# Mutating a minibinder against an Acidihalobacter STAS domain-containing protein

Target, the STAS domain-containing protein from Acidihalobacter: MSAFLVRRDADGILHLQGELVARDLPGFLECLAAELQADVMGNITLDLAELDLLDATAVIGLLERLRGLADSGRTVVVRHAPQNLAHSLYRVGALSHPGLQLVEPREEEPYG

Starting binder: MSRRARRYAEQLLEAFFELQEEDPELAETAMDLVLAEILESGDPELVERLISRMPPPFRARYGRPAREILRLLRWRRR

The predicted pose of the binder on its target:
């Protein structure tokens, strides 16, 4: 049984679900890539409401994939990003890229 | 400084050391985040830890910048 699920709903939104650690990252990214191959030119909407990134490697890996998608010219909208991912995207300047947007990132105590 | 910020920076740093052996391309992404978060944490001990354990492929590019960051953090703490 995998620790994650990538599921496309009827509206085309990809729901990323599960509790990810470093060990799960390669399989997770492969599943995500497979779902994205169906439309290499389309906009991407990801819903992360049910996704928890449990270690720093999982955060780093997903962050790099999101940067790569935006750099490839696709518009990536990320809904309900867990706070560690949202914080990290902000810190490295990834959110200055017009092709990468956060919508309603999940609440957590802010960094100082 | 926040204790959460320092703890997160430590986690990133340890993840970086693991990644440089397993996935060097992802380690480059990790280094970007490590440097950004260590500077935000304001803790020179984390920069010292990076410098002392920095793998050879990264030393040529980041060694001098890391030492300059350490100097700046020590000034900011005064």

All structures here are computer models, and every effect on binding is predicted from them rather than measured.

## The later turns of helix 2

Variant 1. What does E37V, in the binder's helix 2, do to binding relative to the starting design?

Prediction: It severely impairs binding. The binder's E37 forms a hydrogen bond with target H87 and a salt bridge with target R91. Valine can do neither, and the variant has no reliable modelled pose. The carboxylate probably helps anchor this helix, and E37 stays.

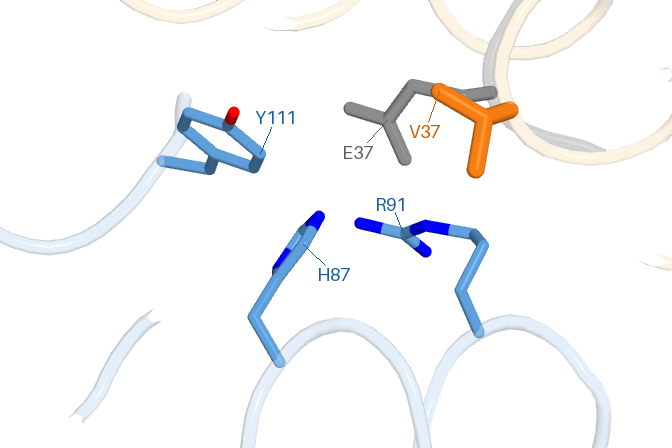
E37V laid onto the earlier design's pose near target H87, R91 and Y111, with the old side chain gray, the new one orange and target residues blue. Here and below, any dashes link polar atoms that lie close in one sampled model; the description keeps to bonds found in a majority of the models.

Variant 2. Are A30S and E40K, both in helix 2, together neutral for binding?

Prediction: No, they are highly detrimental. Binder A30 rests against target I60, while E40 lies along target R91 and pairs with its charge. With the mutations, no dependable pose emerges. Lysine could repel the arginine, and serine brings a hydroxyl to a nonpolar contact, so either may be responsible.

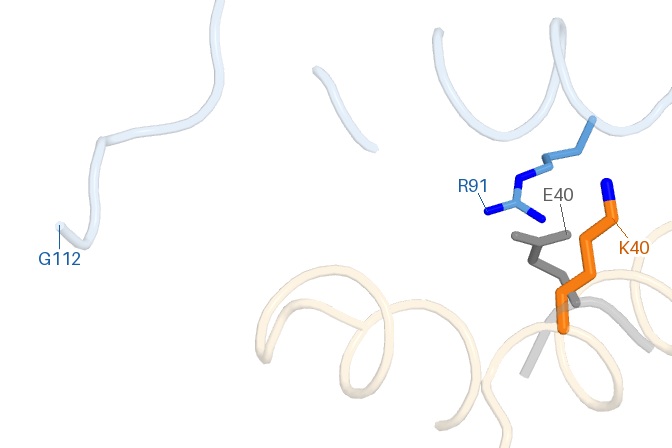
E40K with target R91 and G112.

Variant 3. Is the A36Q variant likely to gain or lose affinity?

Prediction: It is likely to lose affinity. Binder A36, in helix 2, sits against target R91, and glutamine keeps that contact, so the contacts alone do not explain the loss. Possibly a longer, flexible side chain costs more to hold in place and gains nothing in return.

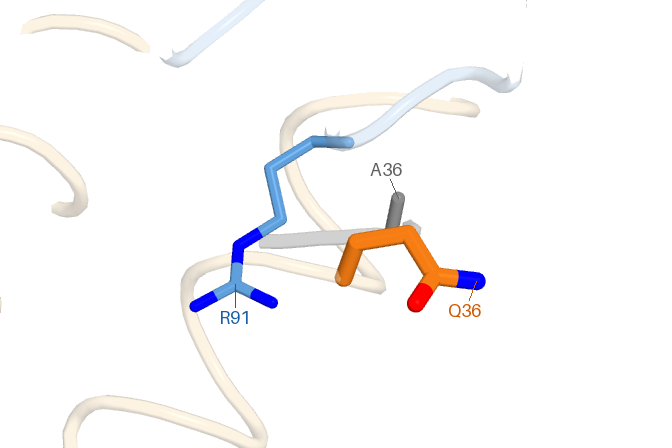
A36Q with target R91.

## The N-terminus and helix 2

Variant 4. Does the variant with R4H, L26F and A36D retain, exceed or fall short of the binding of the best design so far?

Prediction: It falls far short. Binder R4, in helix 1, only grazes target E109. In helix 2, L26 fits against target I60, G61 and E64, and A36 against target R91. The variant cannot be placed with confidence. Phenylalanine may be too bulky, and aspartate may clash electrostatically with the binder's nearby acids, but the effects cannot be separated.

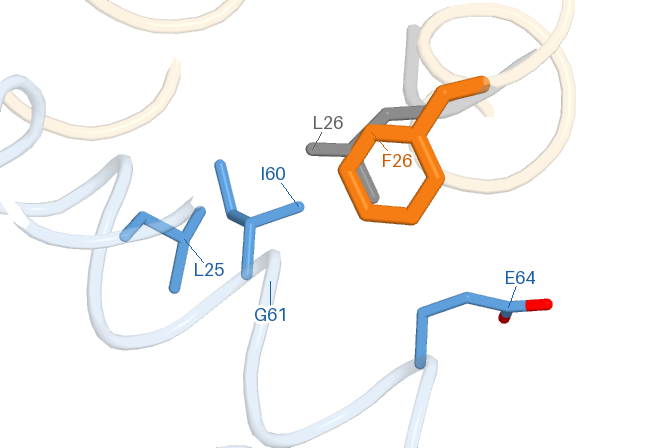
L26F laid onto the earlier design's pose, with target L25, I60, G61 and E64.

Variant 5. Does S2Q raise binding?

Prediction: It doesn't; binding is essentially flat. Position 2 lies in the binder's N-terminal loop, where neither serine nor glutamine keeps a lasting contact with the target. That plausibly explains the indifference, and the mutation is not kept.

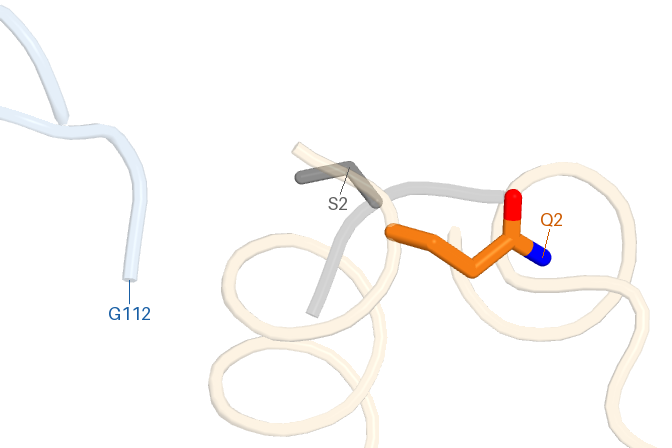
S2Q with target G112.

Variant 6. What do A36S and E40R do to binding?

Prediction: They greatly impair it. Both original helix 2 residues touch target R91, and the variant finds no convincing pose. As in variant 2, a positive side chain replaces the salt-bridging E40, which suggests repulsion from R91. Each charge reversal comes with an alanine-to-serine mutation, however, so neither isolates that effect.

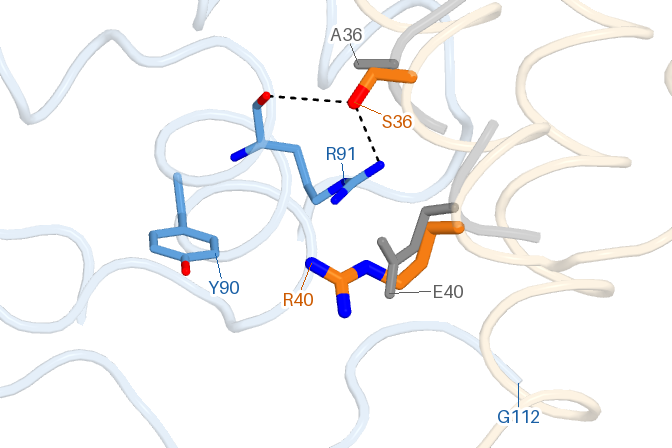
E40R and A36S with target Y90, R91 and G112.

## Around target I60

Variant 7. Is L19A, in helix 1, a neutral change as far as binding goes?

Prediction: No, it is detrimental. Binder L19 reaches target T57 and I60, whereas alanine makes no persistent contact. Binder L26 also loses touch with target G61 and E64. The leucine may therefore both cover nonpolar surface and help position the neighbouring helix.

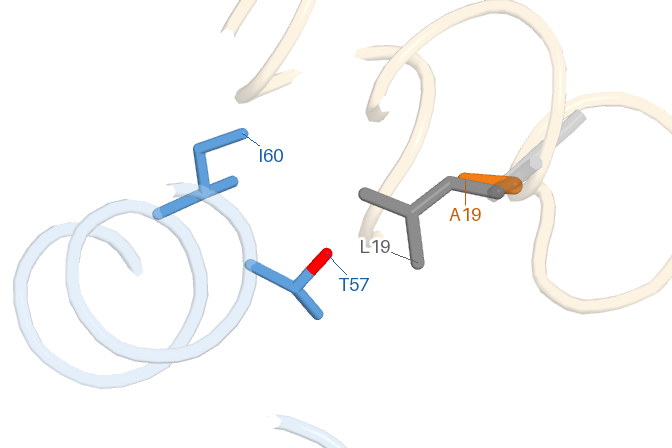
L19A with target T57 and I60.

Variant 8. Is the L26V variant likely to gain or lose affinity?

Prediction: It is likely to lose a great deal. Binder L26 spans target I60, G61 and E64, and with valine the model settles on no trustworthy pose. Glycine has no side chain, leaving room that leucine can fill. Valine is shorter and less suited to a helix, so being hydrophobic is apparently not enough here.

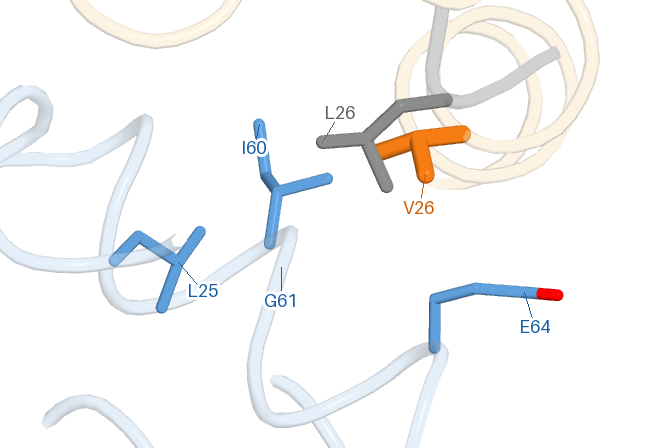
L26V with target L25, I60, G61 and E64.

Variant 9. Does the T29W variant retain, exceed or fall short of the binding of the best design so far?

Prediction: It falls short by a wide margin. Binder T29, in helix 2, nestles against target I60 and E64 and hydrogen-bonds to E64. With tryptophan, the placement of the binder becomes uncertain. Removing the hydroxyl and forcing a large ring into a small residue's space could both contribute.

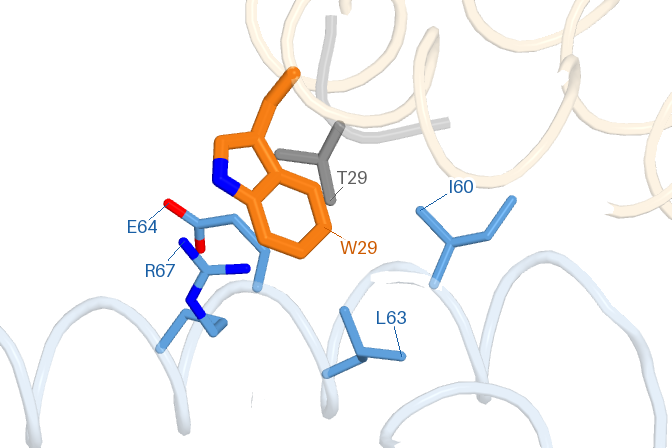
T29W with target I60, L63, E64 and R67.

## The middle of helix 2, and helix 4

Variant 10. Does L33K raise binding?

Prediction: It doesn't; binding stays about level. Binder L33, in helix 2, lies against target S88, R91 and V92. Lysine has no consistent target contact, and the binder adopts a different pose. The similar outcome thus describes another arrangement and does not show that lysine fits the leucine's site. The starting design remains the best design so far.

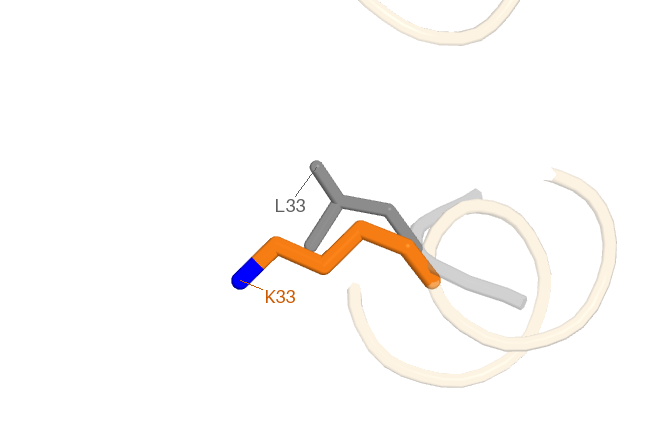
L33K, with the old binder laid onto the new pose and no target residue close enough to draw.

Variant 11. What do V34A, in helix 2, and P65E, in helix 4, do to binding?

Prediction: They enhance it. Neither position holds a contact with the target before or after, and binder L19 and A30 actually lose their contacts with target I60, so the contacts do not account for the gain. Alanine and glutamate generally suit helices better than valine and proline, which might help the binder's own fold. Both mutations are carried forward in the new best design so far.

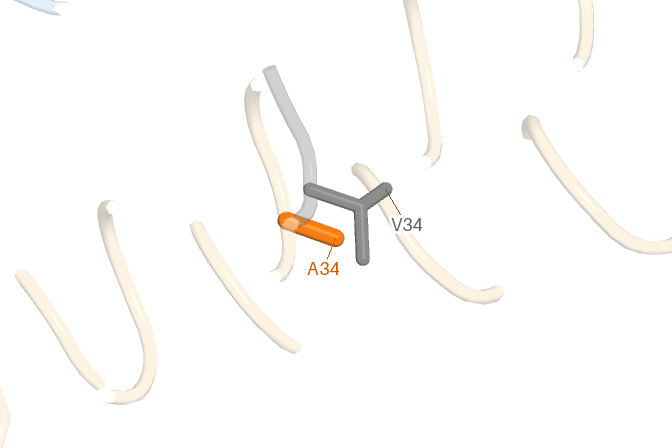
V34A, with no target residue close enough to draw.

Variant 12. Is L33R neutral for binding?

Prediction: No, it is strongly detrimental. Binder L33 still meets target S88, R91 and V92, but the arginine variant yields no credible pose. Neither lysine nor arginine preserves the original arrangement, suggesting that a positive charge is unwelcome beside R91 and the nonpolar V92. The lysine variant finds an alternative, whereas this one does not.

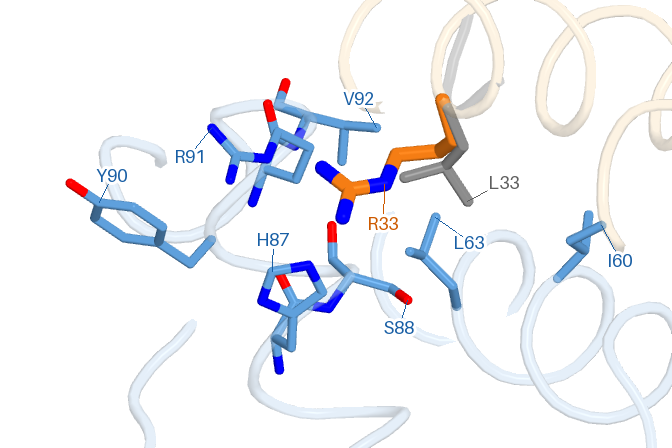
L33R laid onto the earlier design's pose, with target I60, L63, H87, S88, Y90, R91 and V92.

Variant 13. Is the D32E variant likely to gain or lose affinity?

Prediction: It is likely to gain affinity. Binder D32, in helix 2, pairs with target R67 in the starting design but has no stable contact in the best design so far. Glutamate restores that salt bridge and also touches target V92, while binder A30 regains target I60. The extra methylene probably gives the same charge a better reach. D32E is carried forward.

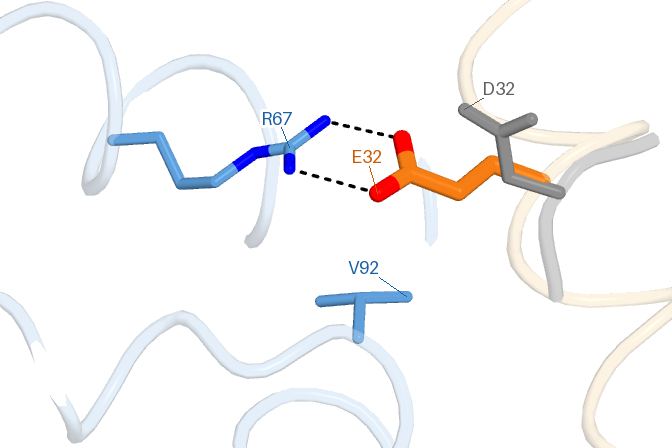
D32E with target R67 and V92.

## Helix 1 and the loop before it

Variant 14. Does the variant with S2N, Y8F and L12I retain, exceed or fall short of the binding of the best design so far?

Prediction: It exceeds it. Binder position 2 still has no regular target contact. In helix 1, Y8 leans on target H87 and hydrogen-bonds to target S88; F8 gives up that bond but lies against both H87 and Y111, a target loop residue. Binder L12 contacts target I60, while I12 only brushes target A56 and I60. The new aromatic contact may outweigh the losses, but no mutation can be credited alone. All three are carried forward.

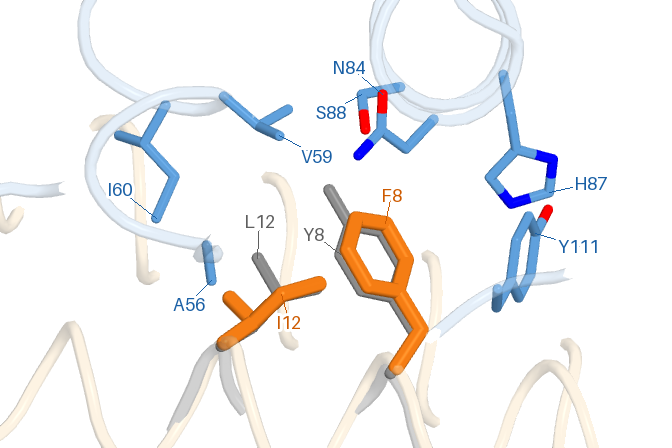
Y8F and L12I with target A56, V59, I60, N84, H87, S88 and Y111.

## Helix 2 along target R67 and R91

Variant 15. Do E32N, E37Q and E40Q together raise binding?

Prediction: They don't; they lower it sharply. Binder E32 pairs with target R67, and E37 and E40 with target R91. The neutral amides forfeit these salt bridges: N32 disengages, Q37 loses target H87 and only skims R91, and Q40 stays against R91 with a hydrogen bond. Binder F8 also loses target H87, and L33 loses R91. Polarity without charge seems a poor substitute across this group.

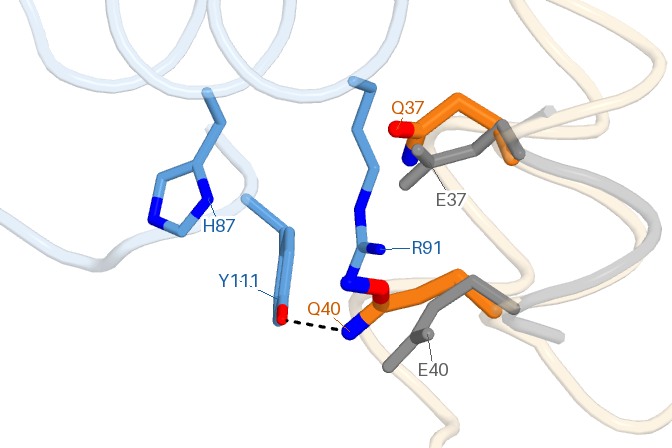
E37Q and E40Q with target H87, R91 and Y111.

Variant 16. What do L33F and E37Q do to binding?

Prediction: They impair it badly. Binder L33 fits against target S88, R91 and V92, and E37 bridges target H87 and R91. The double mutant has no well-defined pose. The ring may crowd the leucine's site, but the lost charge at position 37 could suffice, given the result for E37V.

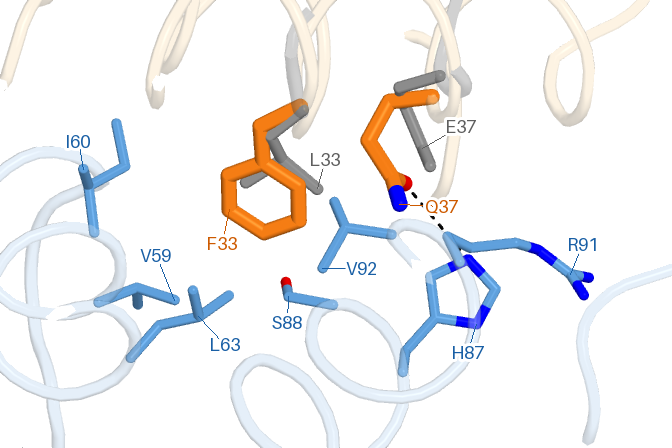
L33F and E37Q with target V59, I60, L63, H87, S88, R91 and V92.

Variant 17. Are E32L and A36W together neutral for binding?

Prediction: No, they are very detrimental. Binder E32 engages target R67 and V92, while leucine holds neither. W36 keeps alanine's contact with target R91 and adds a hydrogen bond to its backbone, but binder A30 loses target I60. The new bond apparently cannot offset the lost salt bridge, any cost of the added bulk, or both.

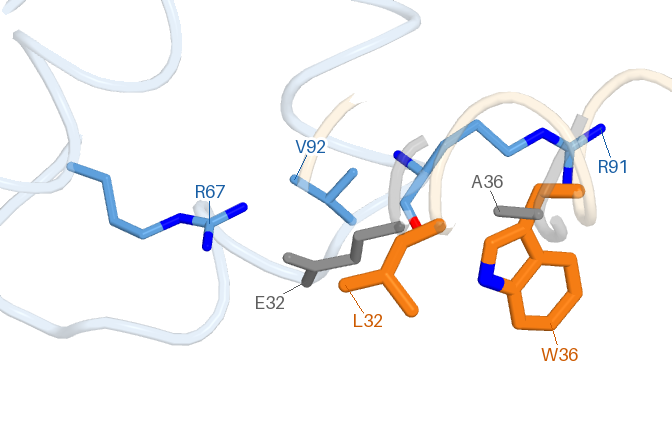
A36W and E32L with target R67, R91 and V92.

Variant 18. Is the variant with T29L, E37N and E40D likely to gain or lose affinity?

Prediction: It is likely to lose much of its affinity. Binder L29 keeps threonine's contacts with target I60 and E64 and adds target L63, but drops the hydrogen bond to E64. N37 loses the salt bridge to target R91 and scarcely reaches target H87. D40 keeps its salt bridge and hydrogen-bonds to H87, though it no longer lies along R91. Elsewhere, binder F8 trades target H87 for A56, L26 loses target G61, and A30 loses target I60. The new contacts seem not to compensate, although the cause cannot be assigned to one mutation.

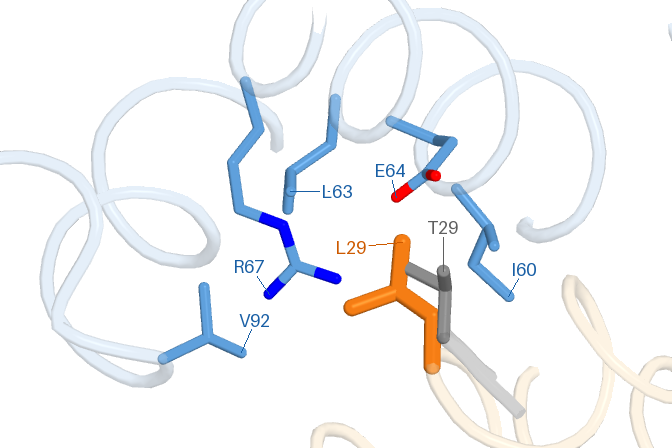
T29L with target I60, L63, E64, R67 and V92.

## What the target wants from a binder

The best design overall is variant 14, which carries S2N, Y8F, L12I, D32E, V34A and P65E. It is predicted to bind far better than the starting design, with a confidently modelled interface.

Final binder: MNRRARRFAEQILEAFFELQEEDPELAETAMELALAEILESGDPELVERLISRMPPPFRARYGREAREILRLLRWRRR

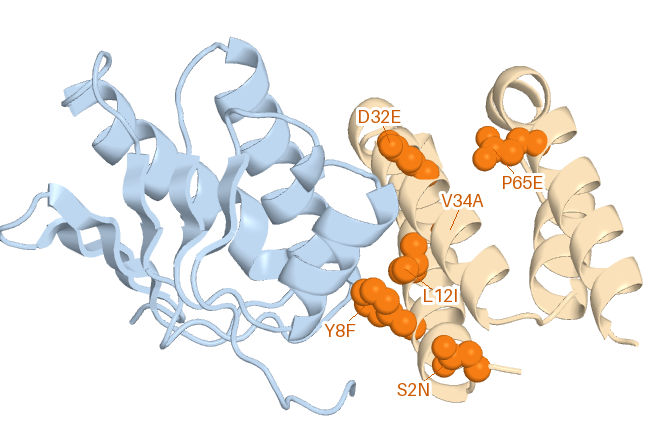
The whole final complex, with the target pale blue, the binder pale orange and side chains that differ from the start as orange spheres.

The predictions favor a binder whose helix 2 presents acids to the target's arginines: E32 to R67, and E37 and E40 to R91, with E37 also hydrogen-bonding to target H87. Single mutations support glutamate over aspartate at position 32 and over valine at 37. The case for E40 rests on combined mutations.

Alongside these charges, the predictions favor closely fitted side chains. Binder L26, T29 and A30 cover the area around target I60, with the threonine hydroxyl meeting target E64. Binder L33 fits against target S88, R91 and V92, and position 36 does best as alanine.

In helix 1, the favored design sets F8 against target H87 and Y111, R4 against Y111, and A15 against target T57. Leucine is preferred to alanine at binder position 19, although it makes no steady target contact in the final model. Changes away from the interface can also help, as the V34A and P65E pair suggests.

The predictions argue against neutralizing the acids, placing positive charge near target R91, shortening binder L19 or L26, and adding bulk at binder positions 29 or 36.